Biochemist: A loop tryptophan marks this site on our target, the head decoration protein from Enterobacterales.

The target reads: MAHIEEFVHHQPLGGSDDANTAIGAAEIAADTPALTPLMLDATKGLLMPWDGANAGTAIGVLALNVTAGQASVTYYKSGTFRTSDLLWPAGLSAEQKQNAFVGSAVSVN

The starting nanobody, numbered sequentially, reads: QLQLVESGGGLVQAGGSMRLSCAASRNIGIYYMGWHRQAPGKQRELVAKIPYSRIDYADSVKGRFTISRDNTKNTVYLQMNSLKVEDTAVYYCAAYDYWEGKEYWGQGTQVTVSS

How do they meet?

Structural biologist: Every structure and outcome here is computed, with nothing measured. In the binder's CDR3, Y98 lies against that tryptophan, target W50, and W99 against target T32, P33 and L87. CDR1 and CDR2 also make contact. Our baseline is always the best design so far.

Biochemist: In what direction, if any, would Y32H+G101R move binding?

Structural biologist: Sharply downward, the prediction says. Binder Y32 normally rests on target A30, and G101 grazes target A90. The mutant has no reliable placement, so contacts cannot tell us which swap hurts.

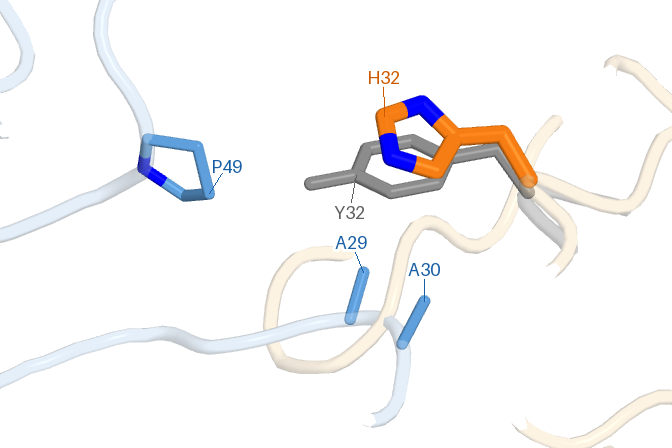
Y32H overlaid on the baseline pose, with the old side chain gray, the new one orange, and target A29, A30 and P49 blue. Each close-up shows one of several predicted models, with close polar atoms joined by dashes; only those that persist from model to model count as bonds in the text.

Biochemist: Does D97R+W99Y make it bind better?

Structural biologist: No, predicted binding is worse. Binder D97 has no steady partner, but W99 both packs and hydrogen-bonds to target L87's backbone. Losing the indole may matter, though the new pose is uncertain.

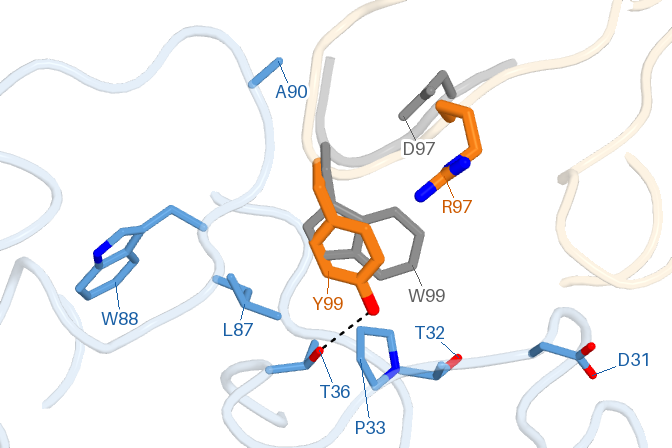
D97R+W99Y near target T32, P33 and L87.

Biochemist: Suppose I'm ordering Y52F+W99F. Is it better or worse than the baseline?

Structural biologist: Better, as modelled, and it becomes the baseline. Binder F52 only brushes target M48 and D51, where tyrosine packed. F99 gives up the hydrogen bond and target T32, keeps P33 and L87, and gains W88. A plain phenyl ring may suit that nonpolar patch, but neither swap is isolated.

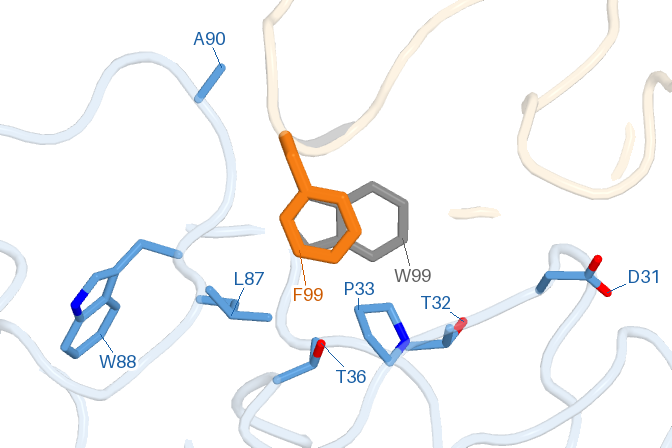
W99F near target P33, L87 and W88.

Biochemist: Would you keep F52I+Y98I or drop it?

Structural biologist: Drop it; predicted binding suffers badly. Binder F52 contributes little contact, whereas Y98 lies against target T36, P49 and P89 and bonds to the backbones of W50 and A90. No convincing pose emerges, plausibly because isoleucine lacks tyrosine's reach and hydroxyl.

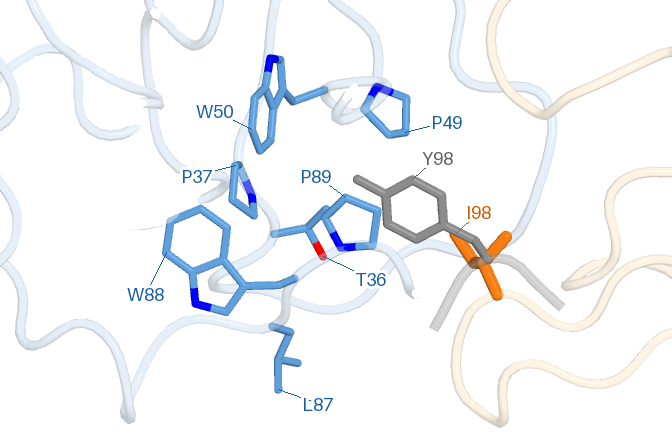
Y98I overlaid on the baseline pose, near target P49, W50 and P89.

Biochemist: Does Y98L+F99Y retain less affinity?

Structural biologist: Yes, far less is expected. It removes the binder's ring beside target P49 and adds a hydroxyl to the one against P33 and L87. Either could hurt, and the new contacts are unresolved.

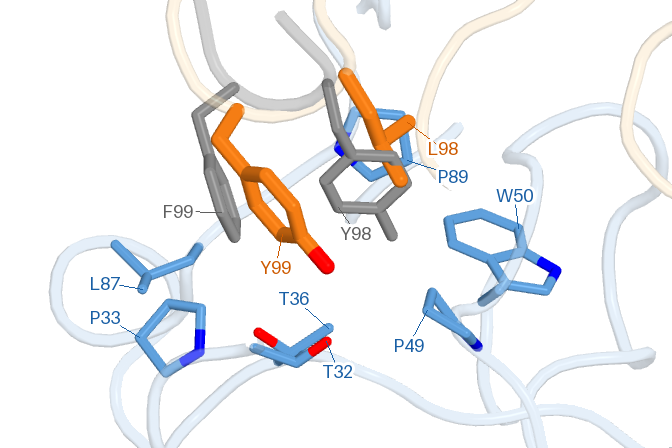
Y98L+F99Y near target P33, P49, W50 and L87.

Biochemist: Could you tell me whether Y31R+Y96L improves binding?

Structural biologist: Computed binding declines. These binder tyrosines only skim target A30 and A90, respectively, and the mutant cannot be placed reliably, so contacts leave the loss unexplained.

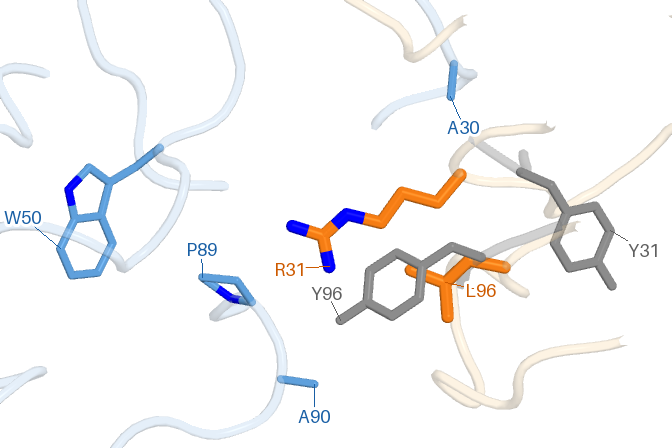
Y31R+Y96L overlaid on the baseline pose, near target A30 and A90.

Biochemist: Which way, if any, would G29I+F52L shift binding?

Structural biologist: Downward, by prediction. Binder I29 keeps glycine's backbone bond to target D31 and adds packing there, while L52 settles on target P49 and D51. However, binder R69 loses its bond to target A29's backbone, which may outweigh the added packing.

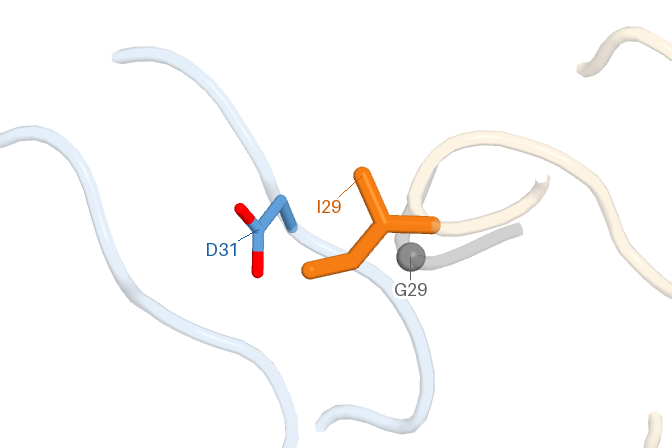
G29I beside target D31.

Biochemist: Quick question: does S53W+F99W bind better?

Structural biologist: No, it is modelled as far worse. Binder S53 just reaches target M48, F99 sits against target L87, and neither replacement has a dependable position. The starting design accommodates W99, so I suspect the bulk at 53.

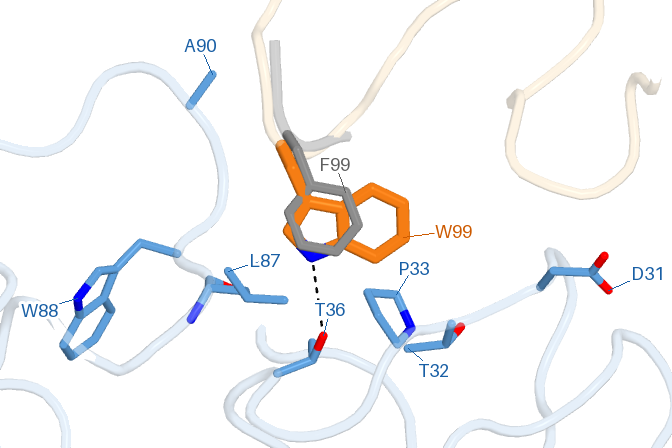
F99W near target P33, L87 and W88.

Biochemist: If I order D97Y+F99Y, do I get better or worse binding?

Structural biologist: Much worse is predicted. Binder D97 has no regular contact to lose, and the new pose is unclear. Burying Y99's hydroxyl against target P33 and L87 could be costly, though tyrosine never arrives there alone.

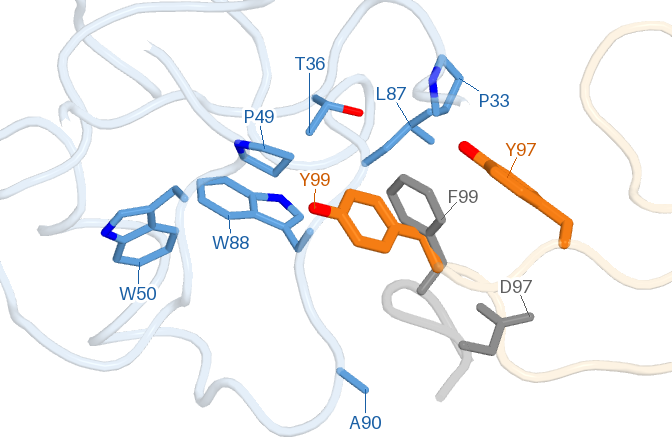
D97Y+F99Y near target P33, W50 and L87.

Biochemist: Keep or drop F52M+F99M?

Structural biologist: Drop it; expected binding falls steeply. Flexible chains replace the binder's rings near target M48 and L87, and no clear pose remains. Hydrophobicity alone may be insufficient without the right shape.

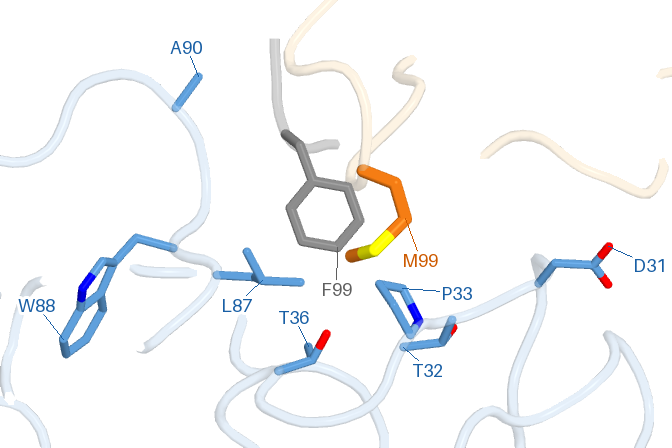
F99M near target P33, L87 and W88.

Biochemist: Does I30L+I55T hold less affinity than the baseline?

Structural biologist: No, far more is predicted, making it the new baseline. Binder I30 only grazes target A30 and D31, but L30 nestles against A30 and P49. Position 55 has no steady contact either way.

The pose shifts. Binder N27 and Y32 now bond to the backbones of target A29 and D51, respectively, and F52 gains target P49. The hydrogen bonds from binder G29 and R69 disappear, as does Y32's packing on target A30. Leucine, branching farther from the backbone, may favor this seating, although T55 could contribute.

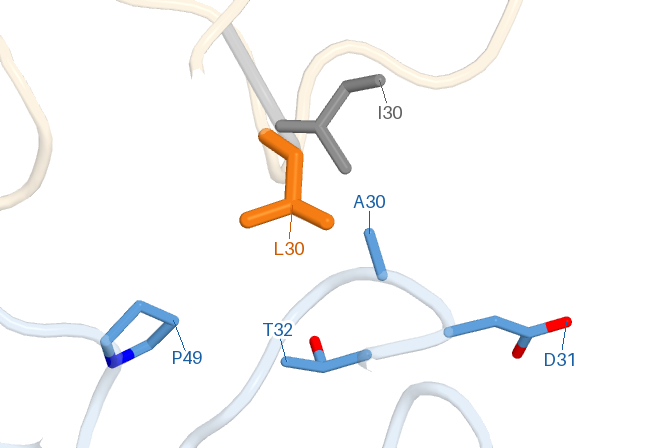
I30L near target A30 and P49, with the old binder overlaid on the new pose.

Biochemist: Against that baseline, does L30T+D97G improve binding?

Structural biologist: No, modelled binding declines greatly. Binder T30 leaves target A30 and P49 for D31, and G97 loses a faint touch on target A90. The earlier contacts of binder G29, Y32 and R69 replace the newer ones, suggesting threonine is too short or polar to hold the shifted pose.

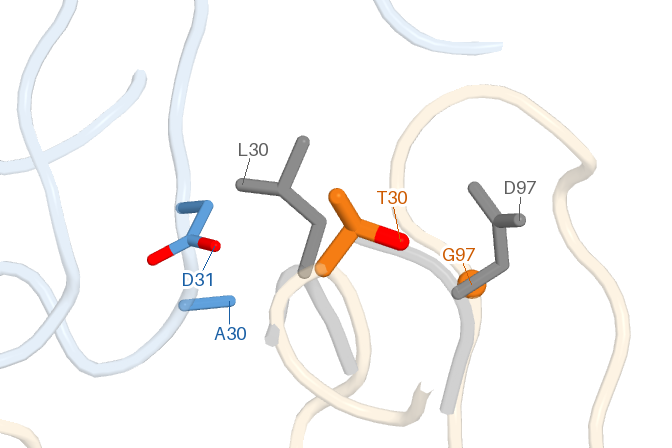
L30T+D97G with target A30 and D31, the old binder overlaid on the new pose.

Biochemist: Where, if anywhere, would P51I+F52S take binding?

Structural biologist: Downward, as computed. Binder I51 packs more closely than proline on target D51, and R54 gains target A53. But S52 merely skims target M39, M48 and D51, where the ring rested on P49 and D51. Binder R54 also loses its salt bridge to target D51, and Y98 leaves target T36.

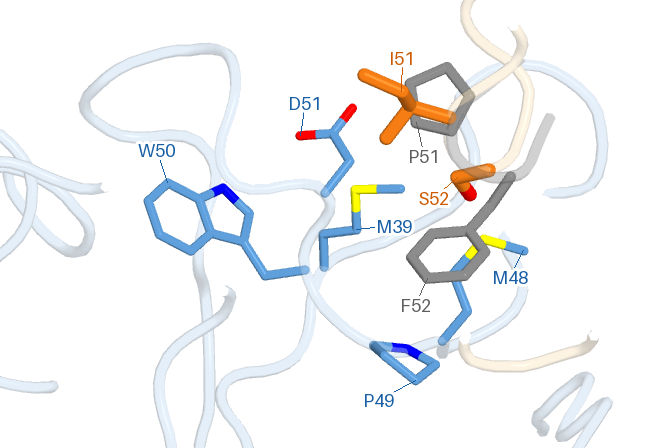
P51I+F52S near target M48, P49 and D51.

Biochemist: Does G29V+L30T make it bind better?

Structural biologist: No, predicted binding is far worse. Binder V29 gains packing and a backbone bond with target D31, but T30 hardly reaches the target. The pose shifts, costing the binder's N27 and Y32 bonds and F52's contact with target P49, despite new packing by Y32 and F99. That again suggests L30 matters.

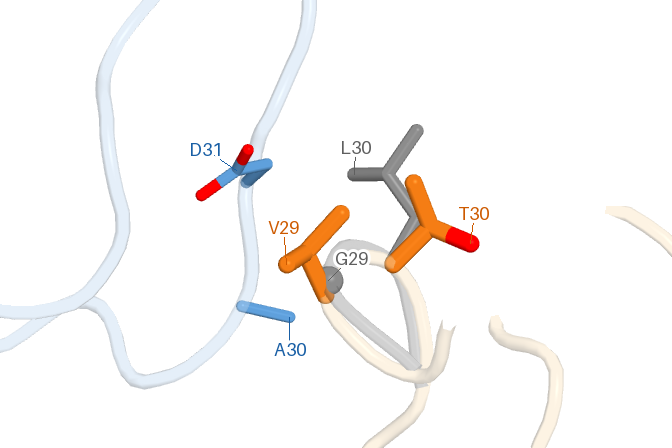
G29V+L30T near target A30 and D31, with the old binder overlaid on the new pose.

Biochemist: I'm considering ordering Y96F+F99H. Better or worse?

Structural biologist: Far worse, by prediction. Binder Y96 has no steady contact, while F99 covers target P33 and L87. Polar histidine probably suits them poorly, though there is no trustworthy pose to check.

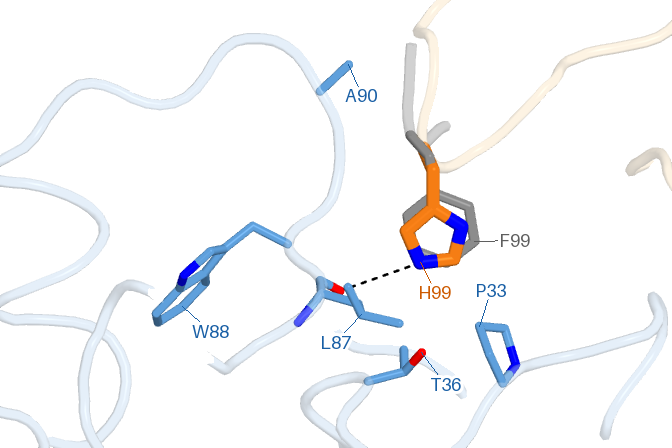
F99H near target P33, L87 and W88.

Biochemist: Would you keep P51I+E100T or drop it?

Structural biologist: Keep it; predicted binding improves. Binder positions 51 and 100 only brush target D51 and A90, respectively, before and after. Elsewhere, binder F52 gains target M48, R54 gains target A53, and Y98 loses target T36. The benefit may be indirect. Since P51I is tolerated here, F52S looks the likelier cause of the loss when those two are paired.

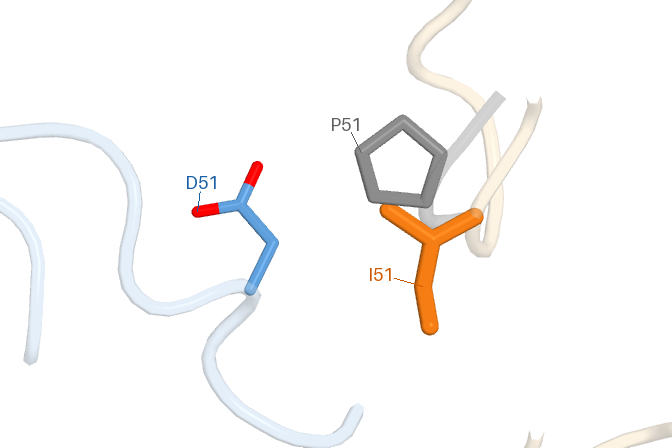
P51I beside target D51.

Biochemist: Which design comes out best overall?

Structural biologist: That one, carrying I30L+P51I+Y52F+I55T+W99F+E100T. It is predicted to bind far better than the start, with a confidently modelled interface.

Its sequence is: QLQLVESGGGLVQAGGSMRLSCAASRNIGLYYMGWHRQAPGKQRELVAKIIFSRTDYADSVKGRFTISRDNTKNTVYLQMNSLKVEDTAVYYCAAYDYFTGKEYWGQGTQVTVSS

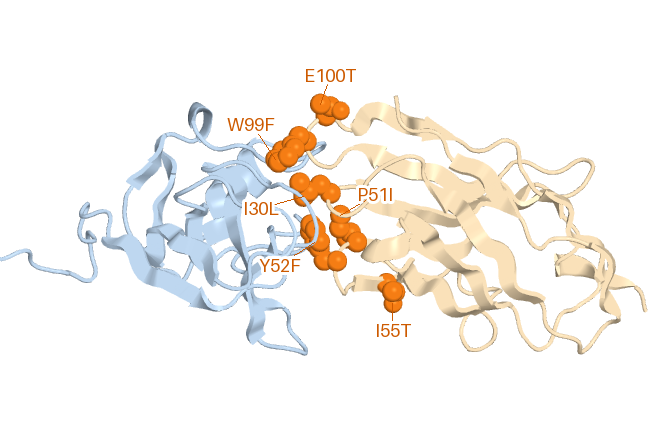
The final complex, with the target pale blue, the binder pale orange, and side chains that differ from the start as orange spheres.

Biochemist: So what does this target want from a binder?

Structural biologist: The predictions favor two CDR3 rings: tyrosine at 98, packing on target P49, W50 and P89 with hydrogen bonds to the target backbone, and phenylalanine at 99 against target P33, T36 and L87. They also favor leucine at binder 30, spanning target A30 and P49, and phenylalanine at 52 over target M48, P49 and D51. Around these, binder N27, Y32 and S53 supply hydrogen bonds, and R54 pairs its charge with target D51.

They disfavor aliphatic residues at binder 98; tyrosine, histidine or methionine at 99; threonine at 30; serine at 52; and tryptophan at 53. Every swap comes paired with another, so each single-position preference remains an inference.